User: The target is a serine–tRNA ligase from Methanobacteriaceae, possibly just one domain of it.

Target sequence: MNLKDYLLLIEEISSIDLEANSIADSRRILAELNERERILNELKKSIKSDIKHVERNFLEKRRKINQDYANGRSPGIVSRVRGKSKVKELKKLEVEHVTTVQSYQEVKYMIDDLLLQVMDAKKPLNNYIKTRLGGF

Starting minibinder, 64 residues: MKRSISLEYYRRIFMLMIKILIRIIKKLEEKGDKEAVPYALKIMRNLFRFFRNLQKLYNKLEEE

What does the site look like?

Expert: It is mostly helical. Hydrophobic target residues L7, I10, M110 and L114 lie among acidic E11, E106, D113 and D120, beside a loop spanning S15 to E19. The binder lays two helices against this surface. All structures and outcomes here come from computational prediction, not measurement.

User: The first round makes L41H, R52V and Q55H in helix 2. L41 packs against target L7, S103 and E106, R52 touches target L116 and salt-bridges D120, and Q55 makes little contact. What happens?

Expert: The combination is predicted to be severely damaging, and no reliable pose emerges. A polar ring in a packed position or the loss of a salt bridge could be responsible. The starting design remains the incumbent.

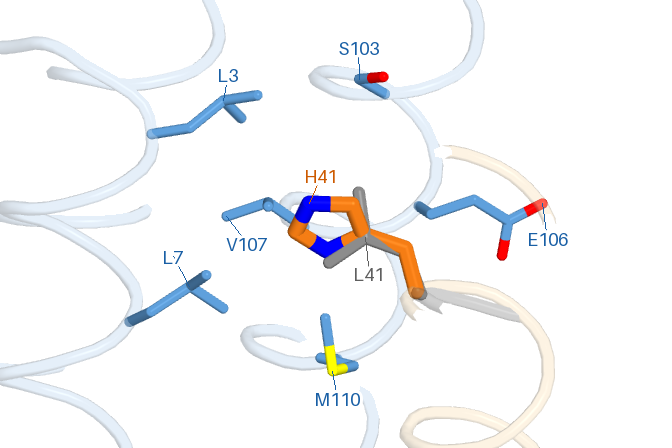
L41H is overlaid on the earlier pose near target L7, S103 and E106, with the old side chain gray, the new one orange and target residues blue. These views use one predicted model apiece and draw its polar contacts as dashes; a bond that most other predictions lack is treated as absent in the text.

User: What about E8D, K19L and R45K? In helix 1, E8 sits near the like-charged target D17 and K19 touches target E11. In helix 2, R45 salt-bridges target E106 and rests on Y109.

Expert: Predicted affinity is far lower, and the binder cannot be placed with confidence. Two edits preserve charge, so shorter reach or the loss of the binder's K19 may matter, but the effects cannot be separated.

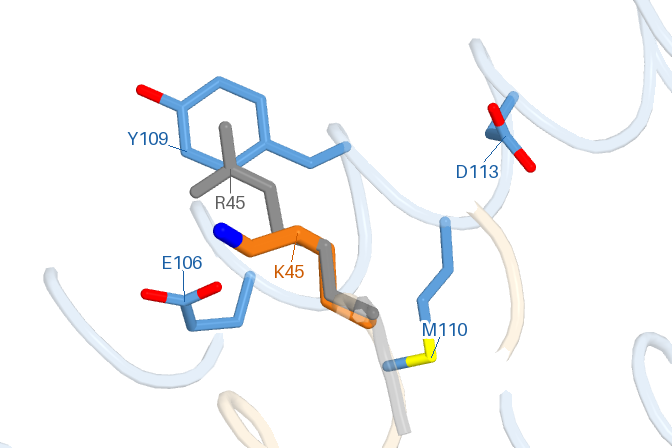
R45K is shown with target E106, Y109, M110 and D113.

User: Next come I22Y, E29A and M44Y. I22 contacts target L7 and E11, E29 grazes target L3, and M44 lies against target L7 and M110.

Expert: This variant underperforms badly in silico, with no dependable pose. Two bulky tyrosines plausibly overcrowd the area around target L7.

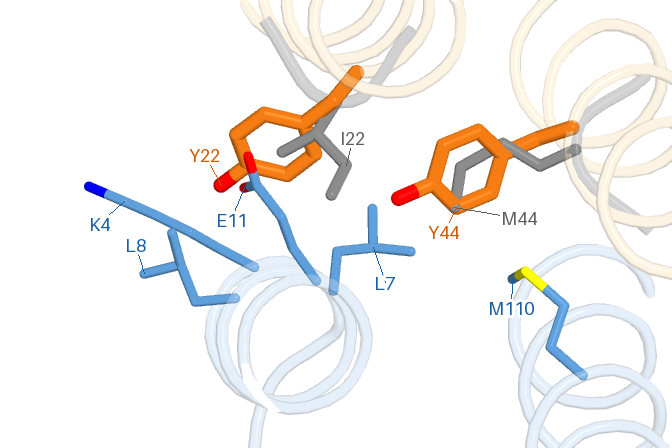
I22Y and M44Y appear beside target L7, E11 and M110.

User: And P38D alone? This helix 2 proline rests on target T99 and Q102.

Expert: Predicted binding is essentially unchanged, so the incumbent stays. D38 only brushes target T99 and S103, and the pose shifts, bringing binder R11 to target Q117 and D120. The proline's packing seems dispensable.

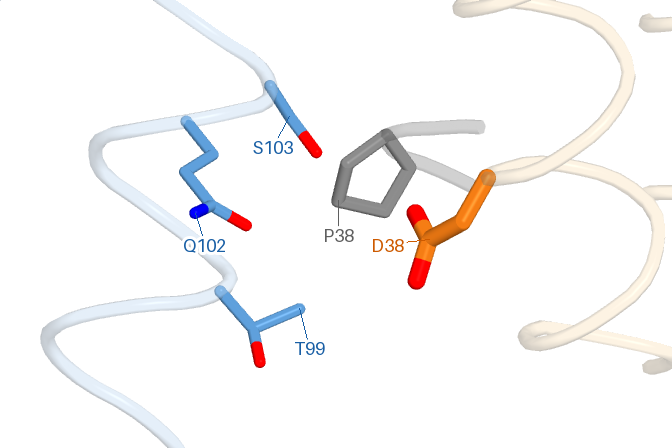
P38D is drawn with target T99, Q102 and S103.

User: How does K56R fare? The lysine, in helix 2, scarcely reaches target D120.

Expert: Predicted binding is greatly improved, making this the incumbent. R56 forms a salt bridge with target D120, while binder R52 switches its bridge from target D120 to D113. Arginine's longer reach probably lets the two side chains engage separate acids.

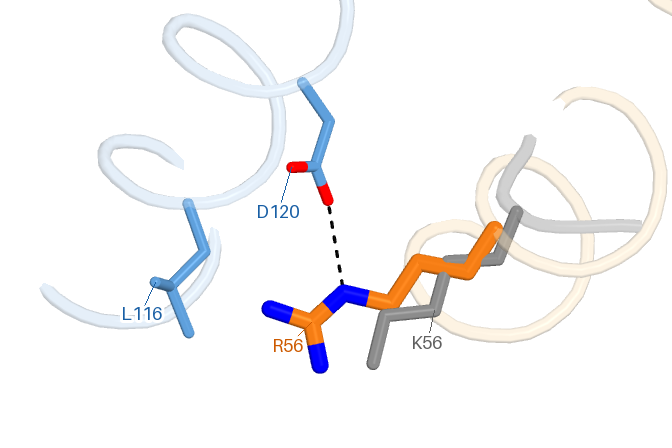
K56R is shown beside target L116 and D120.

User: Now R11E, R45I and Q55Y. R11, in helix 1, hydrogen-bonds to the target backbone at S14 and I16. R45 pairs with target E106, and Q55 bonds to the backbone of target Q117.

Expert: Together they are expected to reduce affinity. E11 of the binder loses the backbone bonds and sits near target D17, where repulsion is likely. I45 keeps its packing without the salt bridge, and Y55 lies against target L18, D120 and A121. That packing apparently cannot replace the polar contacts.

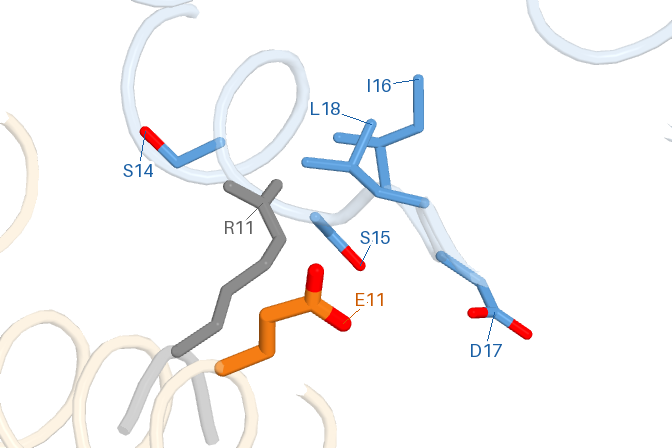
R11E appears with target S14, I16, D17 and L18.

User: What does L41S do? The leucine nestles among target L3, L7, S103, E106 and M110.

Expert: Predicted binding is sharply reduced, and no trustworthy pose remains. Serine is probably too small and polar to fill this largely hydrophobic space.

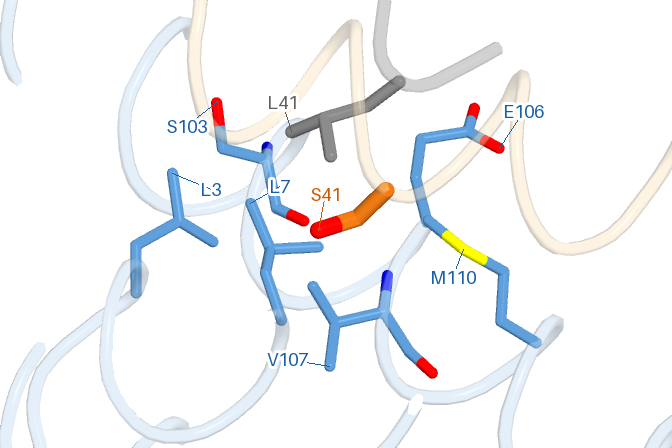
L41S is overlaid on the earlier pose among target L3, L7, S103 and M110.

User: Consider I25S, M44Q and N59S. I25 touches target L7, M44 touches target L7 and M110, and N59 bonds to the backbone of target D120.

Expert: The set is predicted to be highly damaging, leaving the binder's placement uncertain. Stripping hydrophobic cover from target L7 is a likely cause, though N59S may contribute.

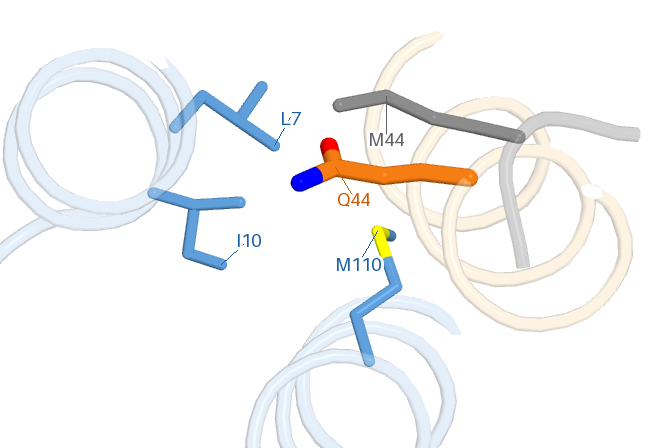
M44Q is overlaid on the earlier pose beside target L7, I10 and M110.

User: This round has P38N, K42S and F48Q, all in helix 2. P38 meets target T99 and Q102, K42 leans on target E106, and F48 covers target I10, M110 and L114.

Expert: Predicted affinity is lower. N38 gains hydrogen bonds to target T99 and S103, but S42 hardly reaches target E106, and Q48 loses target I10 and L114. The missing aromatic ring is a reasonable suspect, though it is not tested alone.

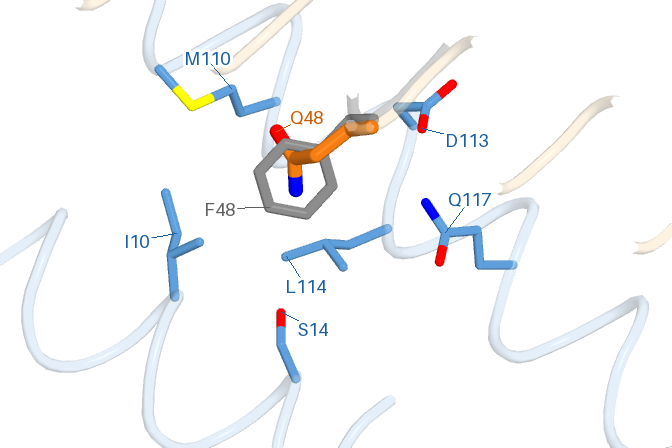
F48Q is drawn with target I10, M110, L114 and Q117.

User: What about L41F, where leucine contacts target L3, L7, S103, E106 and M110?

Expert: It underperforms the incumbent in silico. F41 keeps most of those neighbours but trades target M110 for V107. The penalty is milder than with serine, suggesting that hydrophobicity holds the pose while leucine's shape fits best.

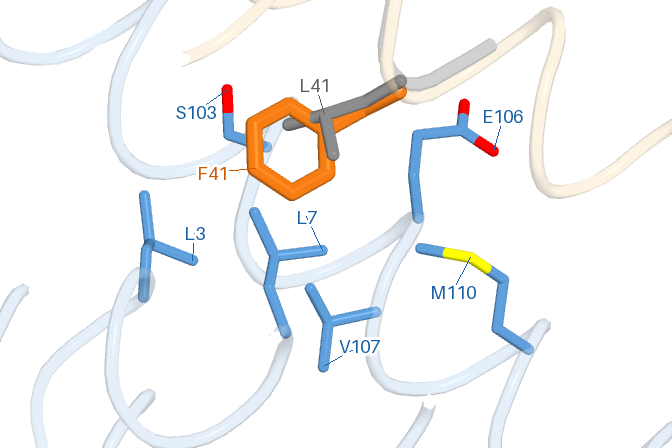
L41F is shown among target L7, E106, V107 and M110.

User: And F48H, R49K and F51M? F48 sits on target I10, M110 and L114, while R49 and F51 only skim target D113 and Q117, respectively.

Expert: Predicted binding is reduced. H48 retains target M110 and L114 but loses I10, and the other two positions stay marginal. As with glutamine, a more polar residue at binder position 48 may suit this greasy patch poorly.

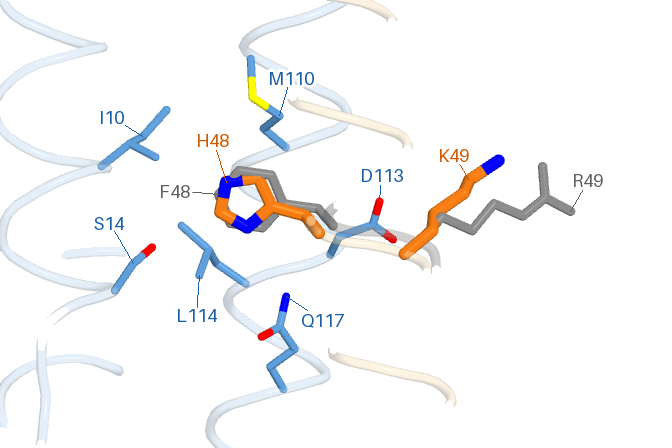
F48H and R49K appear with target I10, M110, D113 and L114.

User: Next are K26I, E29D and E35K. In helix 1, K26 and E29 graze target L8 and L3, respectively. In helix 2, E35 rests on target V95.

Expert: The trio is predicted to be advantageous and joins K56R in the incumbent. I26 packs against target K4, while D29 and K35 make only faint contact. Isoleucine may help by removing a positive charge near target K4 and adding nonpolar surface, but no edit can be credited alone.

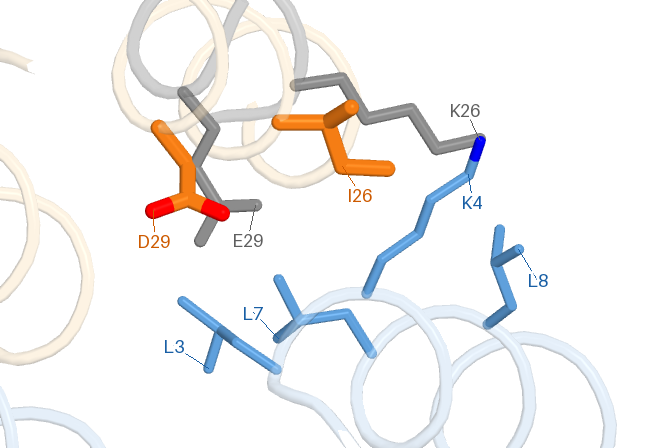
K26I and E29D are drawn with target L3, K4, L7 and L8.

User: What happens with I22L? The isoleucine lies against target L7 and E11.

Expert: Predicted affinity is much lower. L22 touches the same residues, although binder E8 loses target L18 and binder F48 loses target D113. These contacts do not explain so large a drop.

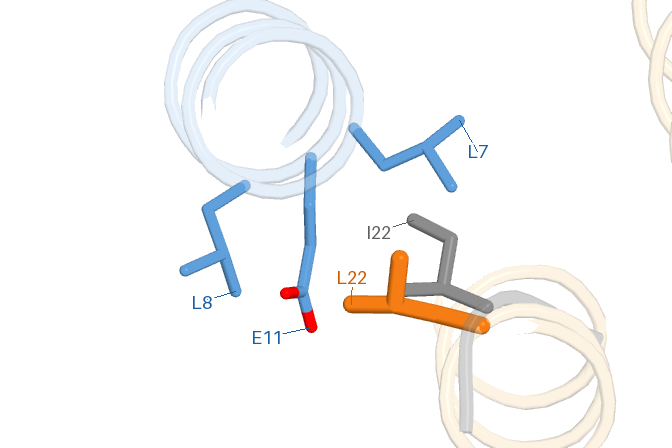
I22L is shown beside target L7, L8 and E11.

User: Then E8I, I22V and F51L? E8 lies near target D17 and touches L18, I22 meets target L7 and E11, and F51 brushes target Q117.

Expert: They are predicted to be tolerated, with no clear gain, so the incumbent stands. I8 contacts target E19, V22 keeps target L7, and L51 stays peripheral. Valine shares isoleucine's branching near the backbone, which may be what position 22 prefers, though the accompanying edits could mask a cost.

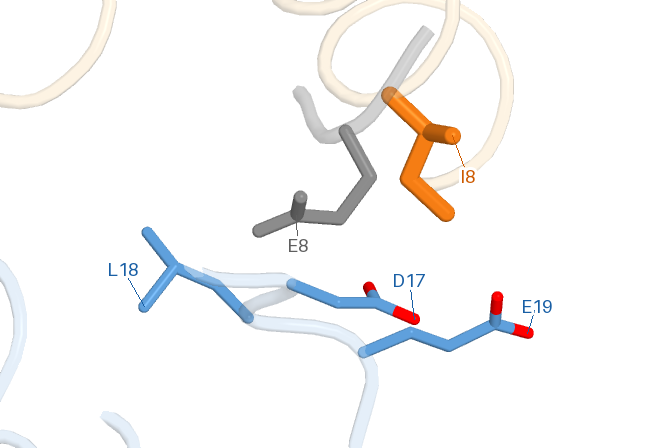
E8I appears with target D17, L18 and E19.

User: How about R11Y? The arginine bonds to the backbone of target S14 and I16 and packs against I16 and L18.

Expert: This edit is expected to reduce affinity. Y11 keeps only the bond to target S14. A flexible arginine with several hydrogen-bond donors probably matches the loop better than a rigid ring.

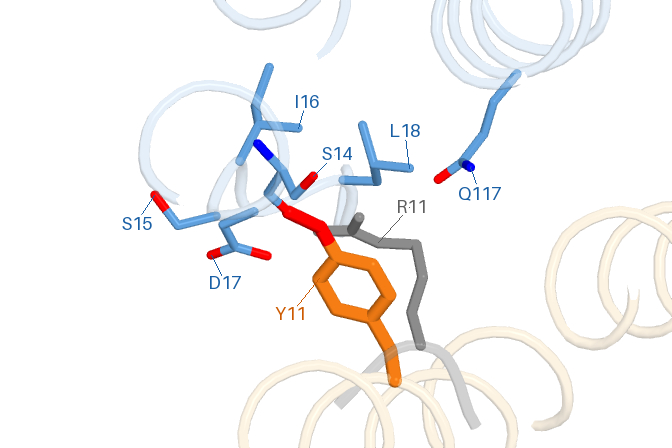
R11Y is drawn with target S14, I16, D17 and L18.

User: And R45F? R45 salt-bridges target E106 and lies along Y109 and M110.

Expert: Predicted binding is about the same, and the edit is not kept. F45 gives up the bridge but packs against target Y109, M110 and D113, so packing can apparently stand in for charge here.

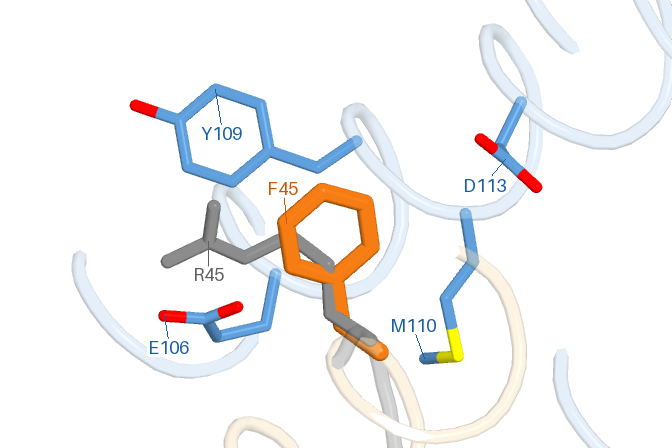
R45F is shown with target E106, Y109, M110 and D113.

User: What of R23K? This helix 1 arginine forms a salt bridge with target E11.

Expert: The swap is predicted to be neutral, and the incumbent keeps arginine. K23 has no persistent target contact, which suggests that the bridge contributes little.

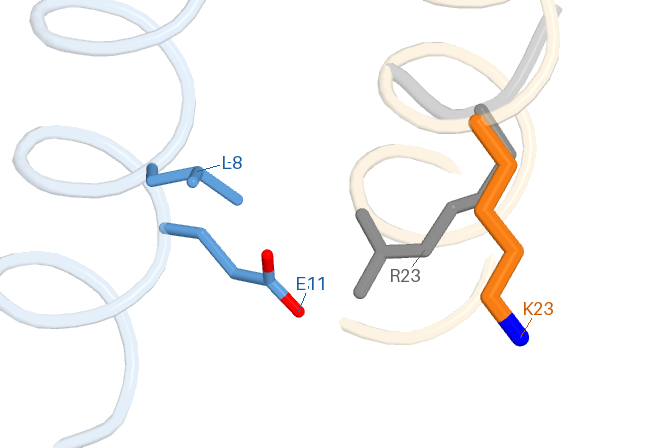
R23K appears beside target L8 and E11.

User: How does M15S do? The methionine, in helix 1, rests on target S14 and S15.

Expert: It underperforms in silico. The new serine scarcely reaches either residue, and binder R11 loses its bonds to the backbone of target S14 and I16. Methionine may brace the arrangement that allows those bonds.

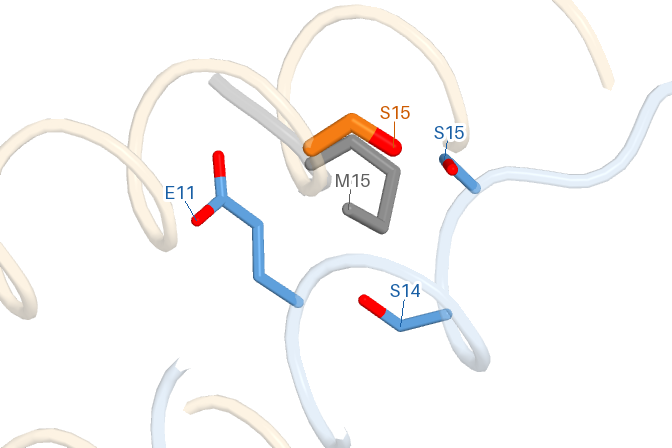
M15S is drawn with target E11, S14 and S15.

User: Now K34I, P38A and N59L, in helix 2. K34 touches target T99, P38 touches target T99 and Q102, and N59 at this stage only skims target D120 and P124.

Expert: Predicted affinity is higher, and all three enter the incumbent. I34 packs against target E96 and T99, L59 against target D120 and P124, and A38 makes little contact. Binder F51 and Q55 settle onto target Q117, and binder R52 moves its bridge from target D113 back to D120. Added packing at both ends of the helix may help, as may alanine's helical preference, but their shares are unknown.

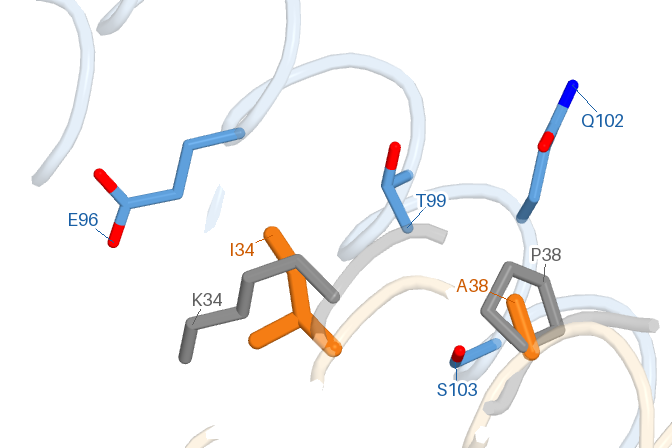
K34I and P38A are shown with target E96, T99, Q102 and S103.

User: Which design is best overall?

Expert: The one carrying K26I, E29D, K34I, E35K, P38A, K56R and N59L. It far outperforms the start in silico, and its interface is predicted with confidence.

Its sequence is: MKRSISLEYYRRIFMLMIKILIRIIIKLDEKGDIKAVAYALKIMRNLFRFFRNLQRLYLKLEEE

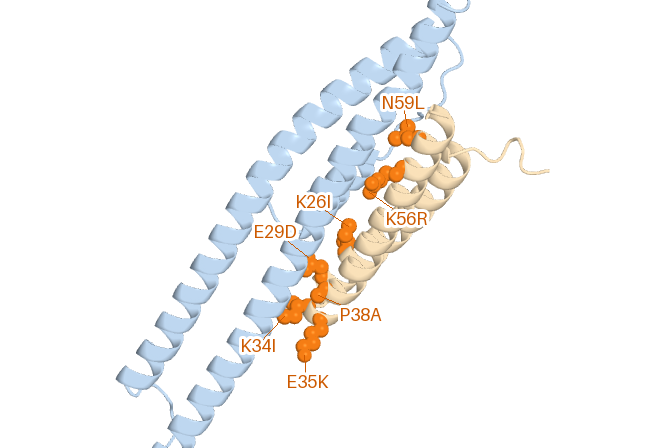
The whole final complex has the target in pale blue and the binder in pale orange, with side chains that differ from the start as orange spheres.

User: So what does this target want from a binder?

Expert: The predictions favor a closely fitted hydrophobic core, with binder I22, I25, L41, M44 and F48 covering target L7, I10, M110 and L114. Shape counts: position 41 prefers leucine, and position 22 isoleucine or perhaps valine. The evidence for positions 25, 44 and 48 comes only from combined edits.

At the target loop, they favor binder R11 for backbone hydrogen bonds, with M15 alongside. Near target D113 and D120, they favor arginine at binder position 56 and probably 52. K56R is the clearest single gain, although R52 holds the bridge to target D120 in the final model. Nonpolar residues at binder positions 26, 34 and 59 accompany further gains, while positions 23, 38 and 45 accept some change.

They argue against polar or oversized side chains in the core, leucine at position 22, serine in place of M15, and replacing R11.